# Design review: a minibinder against phosphoribosyl-AMP cyclohydrolase

The target was phosphoribosyl-AMP cyclohydrolase from Bifidobacterium longum, an enzyme of histidine biosynthesis.

Target sequence: MTDTTYDNSTELDPRIAARLKRDAKGLVAAVIQQYDTREVLMVGYMNDEALRRTLTTGRVTFWSRSRQEYWRKGDTSGHVQYVKGVSLDCDGDALLVEVDQVGAACHTGKRSCFLEGGPLPVVEGHRPAEQ

The site consisted mostly of loops and strands. One stretch of the target ran from Trp63 to His79 and mixed serines and charged residues with the aromatic Trp71. A second loop ran from Ala104 to Gly109 and presented His107, while Met42, Val43 and Cys113 completed the surface.

The binder was a helical protein of 94 residues that met this site mainly through its third and fourth helices and the loop between them.

Starting binder sequence: DKYRDKAIKLIGSEEYMERFFRMFREALGEDATYEEFYELYKTVAAGVDNGGDLESFPYKYQDNYLDSPEAARKFDKLFAAMIKRRKEYLKAQQ

Structure prediction before any mutation:
Amino acid sequence: MTDTTYDNSTELDPRIAARLKRDAKGLVAAVIQQYDTREVLMVGYMNDEALRRTLTTGRVTFWSRSRQEYWRKGDTSGHVQYVKGVSLDCDGDALLVEVDQVGAACHTGKRSCFLEGGPLPVVEGHRPAEQ
Amino acid sequence: DKYRDKAIKLIGSEEYMERFFRMFREALGEDATYEEFYELYKTVAAGVDNGGDLESFPYKYQDNYLDSPEAARKFDKLFAAMIKRRKEYLKAQQ
């Protein structure tokens, strides 16, 4: 079968893969952040192939365990996440994915899912005053 | 149960509430509560009302709670029905 697109890579770069500390289901958490405002938008999860696609296609791809399939945010809604950068945390168990988010990240229409969940009560800490 | 009454009010129909709650338990299990159900419908309603990214929600919602394709399919039926009902409700309010 001939394919009009030719893919030079079929696996995640082994040097990146060796650095990942995946959970029991083979996933790494991805914190999605608006690249310019630094607003944290949502958290999703990626297996190796979802990360490979995210690194190579300009679009954020997640893995759905319950559906056993990949999903790419915005394919139907237009609320697309264009990748601007990806960083691995120091332990290798979380990703920071910087994006240009079109429209709302949240299913309720809010820009960030953390605006929908909202604040929890907290006792604010304060640093000591300097002498 | 106050969440049952809240759901009836938000959905605008006891008949739809009972149908949706039955579907909700079929997808998520018999220990699913009216509070969980109400919060789901409230989320769907907000998404419809405000032009939210509803396409992503089933993928995120189910991933931590369901690990079978059958349960995911049942949830998708419910989710679509809730969206349809919410749109009809809004149209009737004009």

Every structure and every effect on binding described here was a computational prediction, not a measurement. Each mutant was built on, and compared with, the best design up to that point, called the reference.

## 1. Aspartate 67 to glutamine

The binder with aspartate 67 changed to glutamine was predicted to underperform the reference. Asp67 sat in a loop, grazing the target's Arg65 and Ser66, and the mutant could not be placed reliably. Losing a negative charge near that arginine may have been the cost.

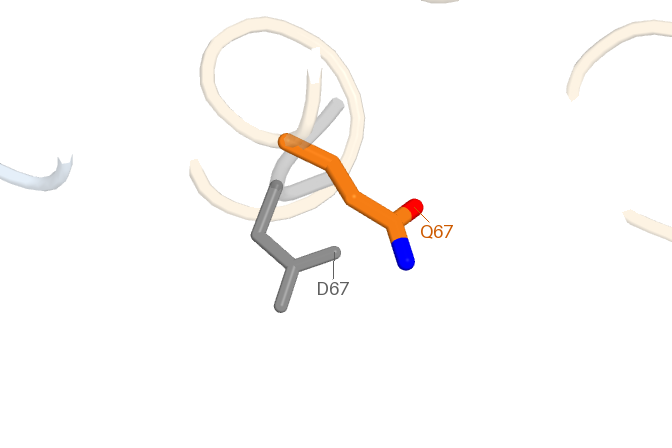
Aspartate 67 (gray) to glutamine (orange), with the old binder laid onto the new pose and no target residue, otherwise shown in blue, near enough to draw. The close-ups each come from a single predicted structure, whose polar contacts are dashed; some don't hold up in repeat predictions, and the text doesn't count them.

## 2. Alanine 46 to arginine

The alanine 46 to arginine mutant, modelled with the target, seemed no different as a binder. Ala46, on the third helix, had rested against the target's Thr108. The mutant's pose was too uncertain to assign the arginine any contacts, and alanine stayed.

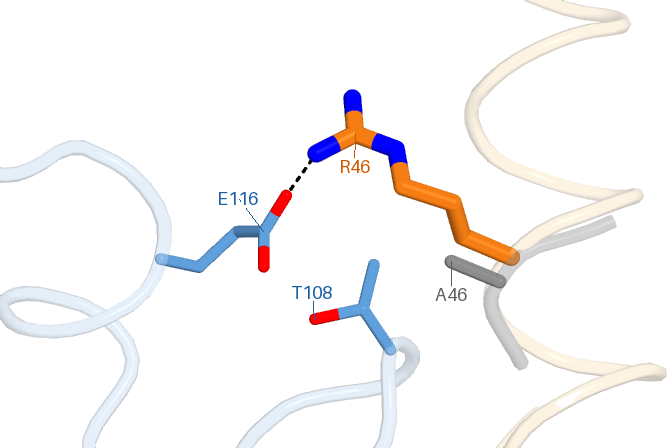
Alanine 46 to arginine, with target Thr108 and Glu116.

## 3. Methionine 17 to phenylalanine

Changing methionine 17 to phenylalanine left predicted binding about equally good. Neither side chain made a consistent target contact from this position on the second helix, which probably explains the indifference. Binder Thr43 lost its packing on target His107, and the substitution was not kept.

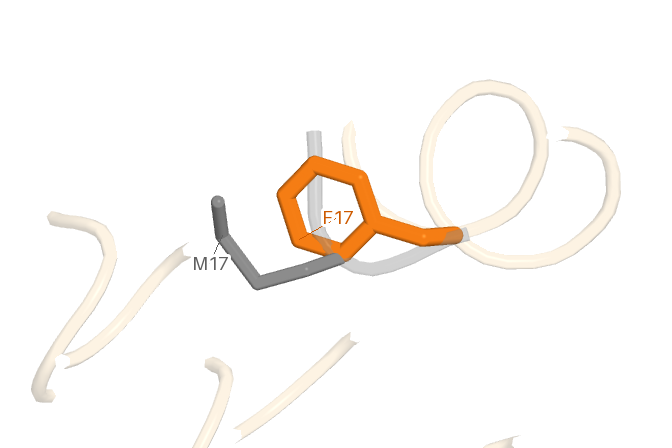
Methionine 17 to phenylalanine, with no target residue close enough to draw.

## 4. Serine 68 to leucine

In predicted binding, serine 68 to leucine was a step backward. The loop serine had only brushed the target's Ser66, and the mutant gave no dependable pose, so the contacts did not explain the decline.

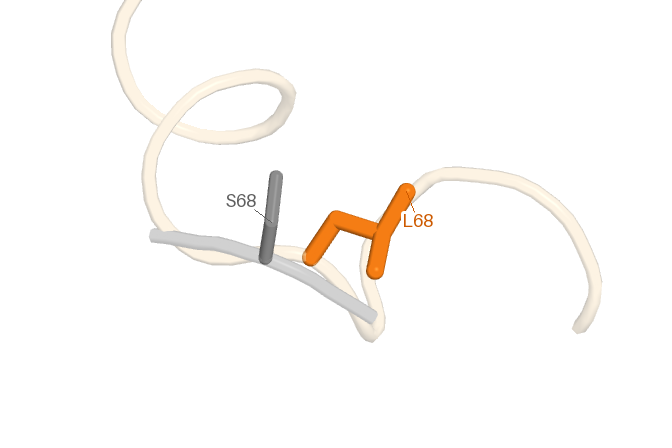
Serine 68 to leucine, with the old binder overlaid on the new pose and no target residue within drawing range.

## 5. Glycine 47 to serine

With glycine 47 changed to serine, binding was expected to be essentially untouched. Gly47 lay on the third helix, just within reach of the target's His107 and Thr108. The mutant's placement was unresolved, leaving any role for the hydroxyl unknown, and glycine was retained.

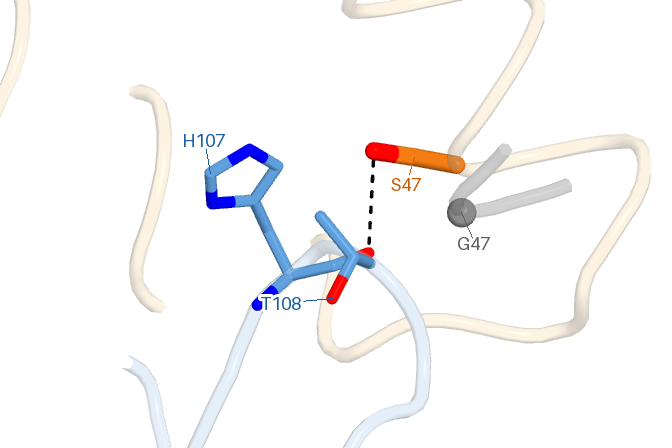
Glycine 47 to serine, with target His107 and Thr108.

## 6. Aspartate 53 to glycine

The binder carrying aspartate 53 to glycine fell short of the reference in predicted binding. From its loop, Asp53 had formed a salt bridge with target Lys73, hydrogen bonded to Ser77, packed against His79 and paired its backbone with that of Cys106. No reliable pose emerged for the mutant. Glycine removed the carboxylate and may also have loosened the loop.

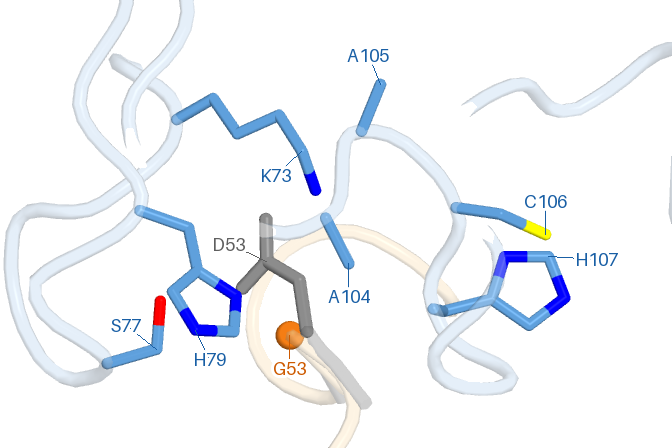
Aspartate 53 to glycine, with target residues including Lys73, Ser77, His79 and Cys106.

## 7. Alanine 72 to valine

Modelled in the complex, the alanine 72 to valine mutant appeared to be a stronger binder. On the fifth helix, alanine had scarcely reached the target's Ser66 and Arg67, whereas valine packed against both, its branched side chain apparently filling a small gap. The backbone of binder Asp63 gained a hydrogen bond to target Ser66, although binder Asp53 lost its packing on target His79. This mutant became the reference.

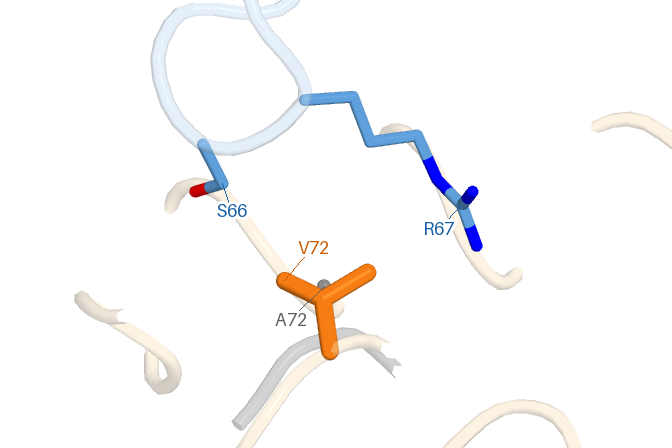
Alanine 72 to valine, with target Ser66 and Arg67.

## 8. Threonine 43 to aspartate

Threonine 43 to aspartate left the design an equally good binder by prediction. Both residues leaned on the target's His107 from the third helix, but aspartate brought a like charge near the target's Glu116. Binder Asp63 gained a backbone hydrogen bond to target Arg65, while binder Val72 came away from target Ser66. These effects may have cancelled, and the reference stood.

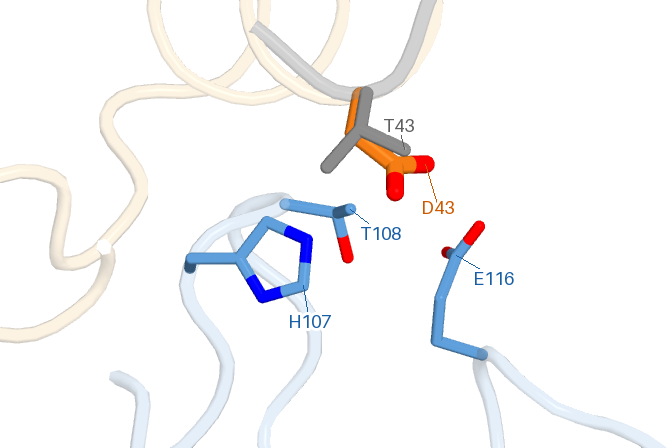
Threonine 43 to aspartate, with target His107, Thr108 and Glu116.

## 9. Glycine 47 to lysine

For computed binding, glycine 47 to lysine was a setback. Glycine had made only glancing contact with the target's His107 and Thr108, and the mutant's pose was uncertain. Since serine had been tolerated earlier, lysine's length or charge was a likelier cause than a strict need for glycine.

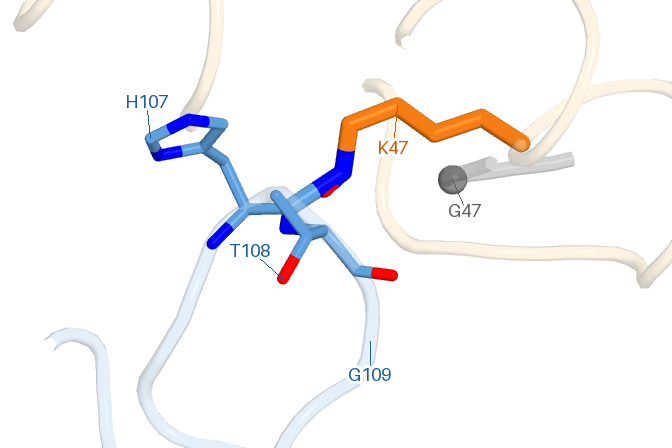
Glycine 47 to lysine, with target His107, Thr108 and Gly109.

## 10. Aspartate 53 to asparagine

With aspartate 53 changed to asparagine, predicted binding was probably compromised. Asparagine kept the backbone pairing with target Cys106 and still touched Lys73, but the salt bridge and the hydrogen bond to target Ser77 disappeared. Binder Asp63 and Val72 changed contacts as in mutant 8. Because asparagine is nearly the same shape as aspartate, the result tentatively pointed to the value of the charge.

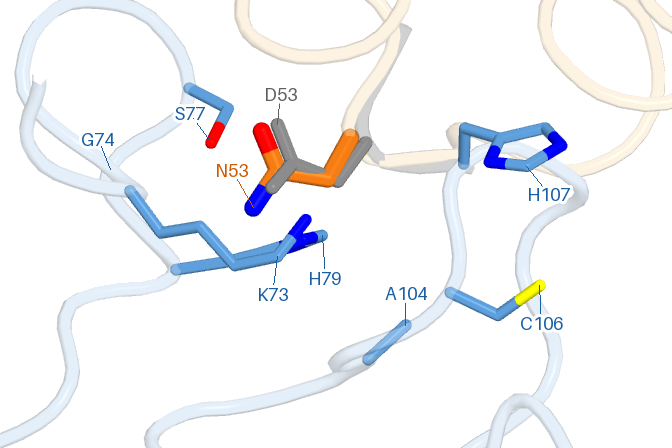
Aspartate 53 to asparagine, with target residues including Lys73, Ser77 and Cys106.

## 11. Glutamine 62 to threonine

The binder with glutamine 62 changed to threonine was predicted to outbind the reference by a wide margin. Glutamine, on the fourth helix, had hydrogen bonded to and lain against the target's Arg67, whereas threonine hydrogen bonded to both Ser66 and Arg67. Binder Asp63 added a backbone bond to target Arg65, though binder Asp53 lost its bond to target Ser77. A short side chain with a hydroxyl plausibly fitted this polar loop more closely than a long, flexible amide. Thr62 was carried forward with Val72.

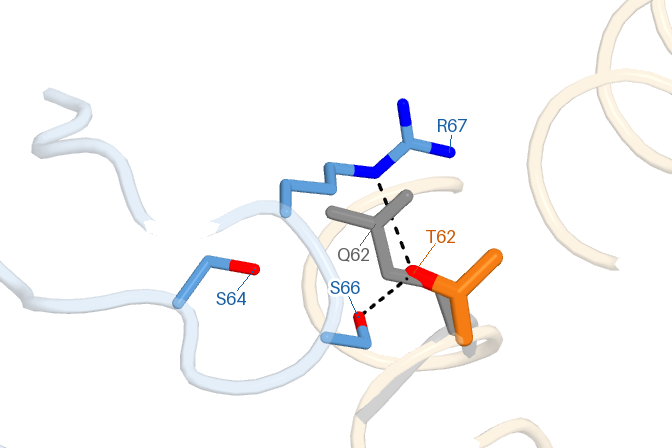
Glutamine 62 to threonine, with target Ser64, Ser66 and Arg67.

## 12. Valine 72 to tyrosine

The valine 72 to tyrosine mutant, modelled with the target, seemed a far weaker binder. Tyrosine kept valine's contact with target Arg67 but not with Ser66. The target's Arg65 also lost packing from binder Asp63 and a salt bridge from binder Asp67. New contacts with target Lys73, His79 and Thr108 did not compensate. The large ring probably disturbed the fit along the Arg65 loop.

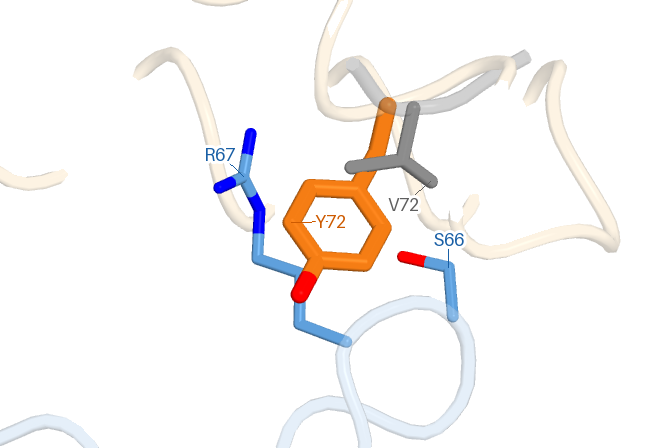
Valine 72 to tyrosine, with target Ser66 and Arg67.

## 13. Threonine 43 to aspartate, alongside Thr62

On the reference containing Thr62, threonine 43 to aspartate left predicted binding about level. Aspartate sat against target His107 as threonine had. Hydrogen bonds appeared from binder Ser56 to target Lys73 and from the binder's Pro58 backbone to target Arg67, while one from binder Lys60 to the target's Val43 backbone vanished. The reference was unchanged.

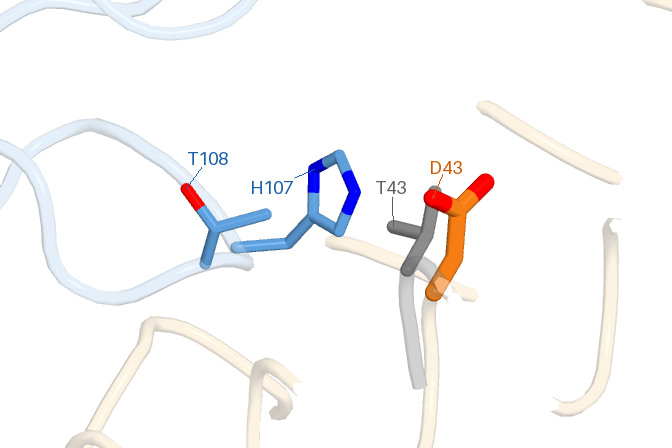
Threonine 43 to aspartate, with target His107 and Thr108.

## 14. Proline 58 to glutamine

In predicted binding, proline 58 to glutamine was a slight improvement. Both residues only skimmed the target's Arg67 from the fourth helix, so the effect was probably indirect. Binder Gly51 gained a backbone hydrogen bond to target His79, and binder Asp53 recovered its contacts with target Ser77 and His79. Packing was lost between binder Ala46 and target Thr108, and between binder Lys60 and target Trp71. Removing the rigid proline may have let the preceding loop settle, and Gln58 joined the reference.

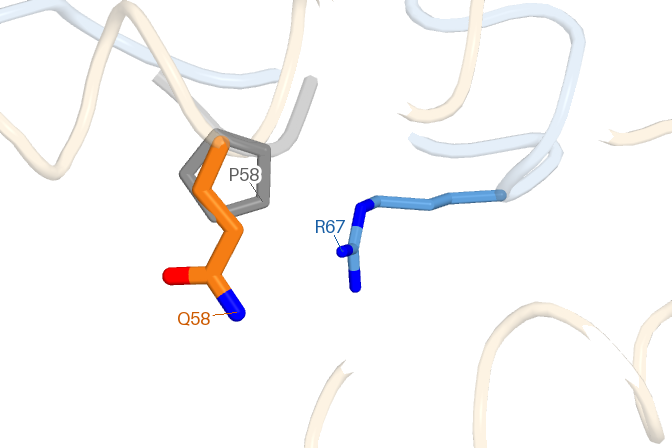
Proline 58 to glutamine, with target Arg67.

## 15. Asparagine 50 to tyrosine

With asparagine 50 changed to tyrosine, binding was expected to suffer. Either residue, on the third helix, made only marginal contact with the target's Thr108 and Gly109. Binder Ala46 and Ser56 gained packing, but binder Glu55 lost its contacts with target Gly74 and a hydrogen bond to Thr76. The ring may have shifted the binder at the expense of that polar network.

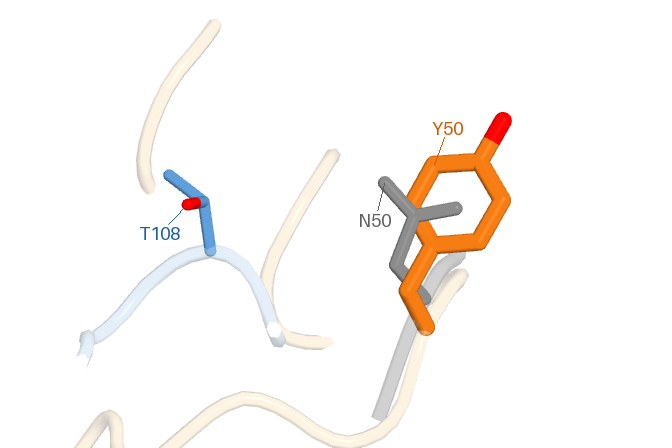
Asparagine 50 to tyrosine, with target Thr108.

## 16. Threonine 43 to aspartate, alongside Gln58

With Gln58 present, the binder carrying threonine 43 to aspartate was predicted to outbind the reference slightly. Aspartate preserved threonine's packing against target His107 and added a hydrogen bond to it, a natural pairing of carboxylate and imidazole. That bond was absent from both earlier, neutral Asp43 mutants, suggesting that the benefit depended on local geometry. Asp43 was kept.

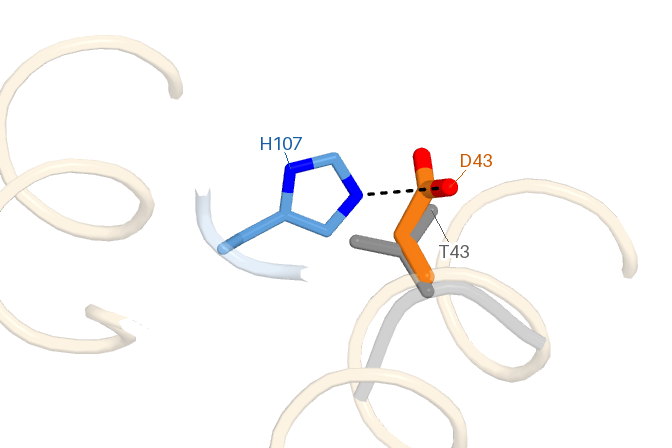
Threonine 43 to aspartate, with target His107.

## 17. Tyrosine 59 to phenylalanine

The modelled tyrosine 59 to phenylalanine mutant appeared to be a weaker binder. From the fourth helix, both rings nestled against the target's Ser64, Arg67, Glu69 and Trp71, but only tyrosine could hydrogen bond to Glu69. Losing that hydroxyl apparently outweighed new contacts made by binder Gly52, Glu55 and Thr62.

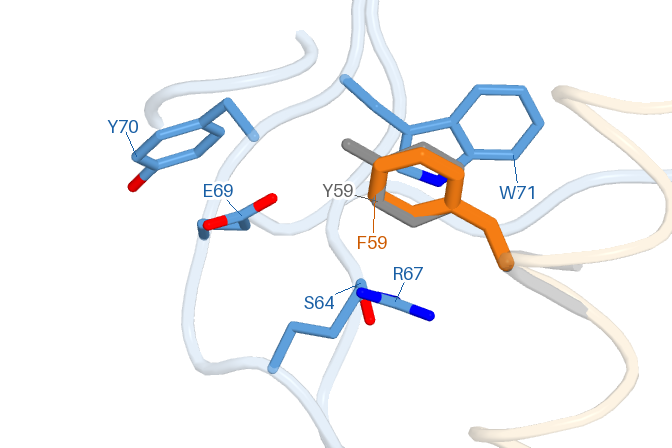
Tyrosine 59 to phenylalanine, with target Ser64, Arg67, Glu69, Tyr70 and Trp71.

## 18. Lysine 60 to tryptophan

Lysine 60 to tryptophan left computed binding much as it was. Lysine had reached from the fourth helix to hydrogen bond with the backbone of target Val43, while tryptophan found no lasting partner. That bond therefore seemed to contribute little, although lysine remained in the reference.

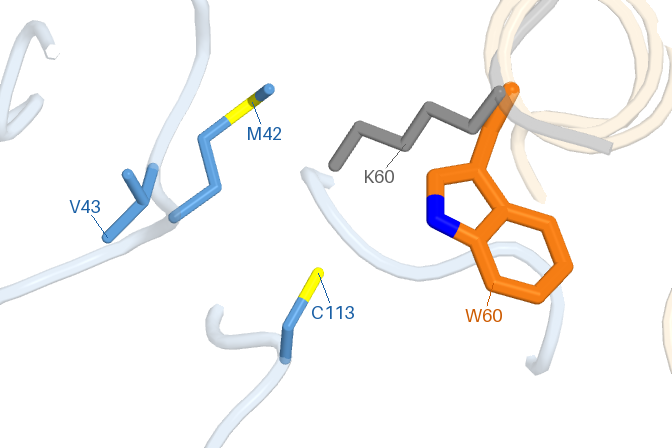
Lysine 60 to tryptophan, with target Met42, Val43 and Cys113.

## 19. Valine 72 to isoleucine

For predicted binding, valine 72 to isoleucine was neither a gain nor a loss. Isoleucine covered target Ser66 and Arg67 as valine had, and binder Ala46 regained contact with target Thr108. The extra carbon seemed to fit without benefit, and valine stayed.

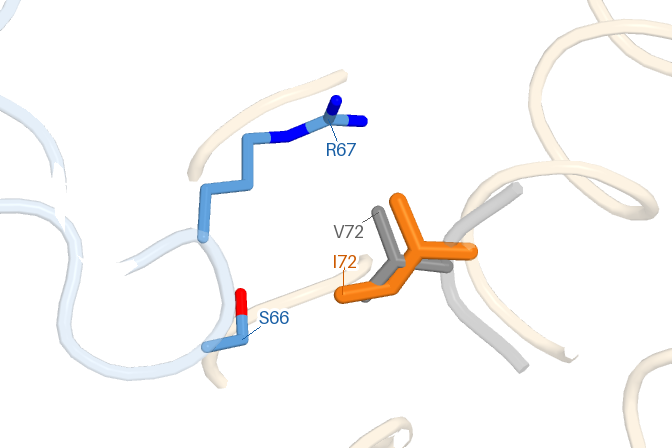
Valine 72 to isoleucine, with target Ser66 and Arg67.

## The resulting design

The best design was mutant 16, which combined alanine 72 to valine, glutamine 62 to threonine, proline 58 to glutamine and threonine 43 to aspartate. It was predicted to bind far better than the starting design, with a confidently modelled interface.

Final binder sequence: DKYRDKAIKLIGSEEYMERFFRMFREALGEDATYEEFYELYKDVAAGVDNGGDLESFQYKYTDNYLDSPEAVRKFDKLFAAMIKRRKEYLKAQQ

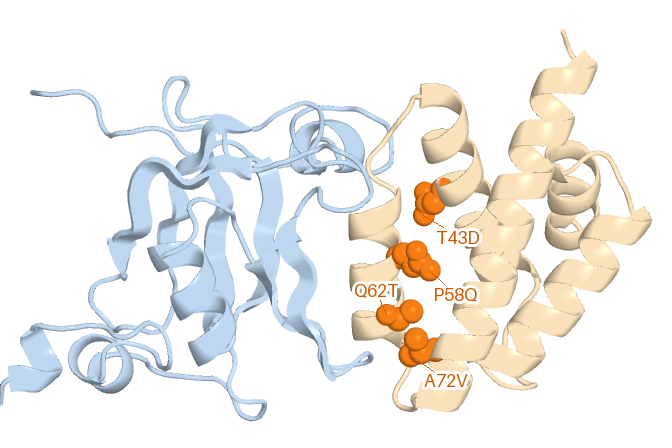
The whole final complex, with the target in pale blue, the binder in pale orange and the side chains that differ from the start as orange spheres.

## What this target asked of a binder

The predictions favored a close, largely polar fit around the target's Ser64 to Arg67. Threonine at binder position 62 gave the largest gain, and position 72 was best served by valine or isoleucine, with alanine apparently too small and tyrosine too large. In the final model, binder Asp63 hydrogen bonded along this stretch, while binder Asp67 and Asp76 formed salt bridges with target Arg65 and Arg67, respectively.

Elsewhere, the predictions favored tyrosine at binder position 59, with its ring against target Trp71 and its hydroxyl on Glu69, and aspartate at binder position 53, facing target Lys73. Binder Glu55 held the target's Gly74 to Ser77 loop, although it was never varied, and nor were binder Asp63 and Asp76. The binder's Gln58 and Asp43 were small refinements, the latter helping only when it hydrogen bonded to target His107.

The predictions argued against removing the binder's acids at 53 and 67 or its hydroxyl at 59, and against placing lysine at 47, leucine at 68, or tyrosine at 50 or 72.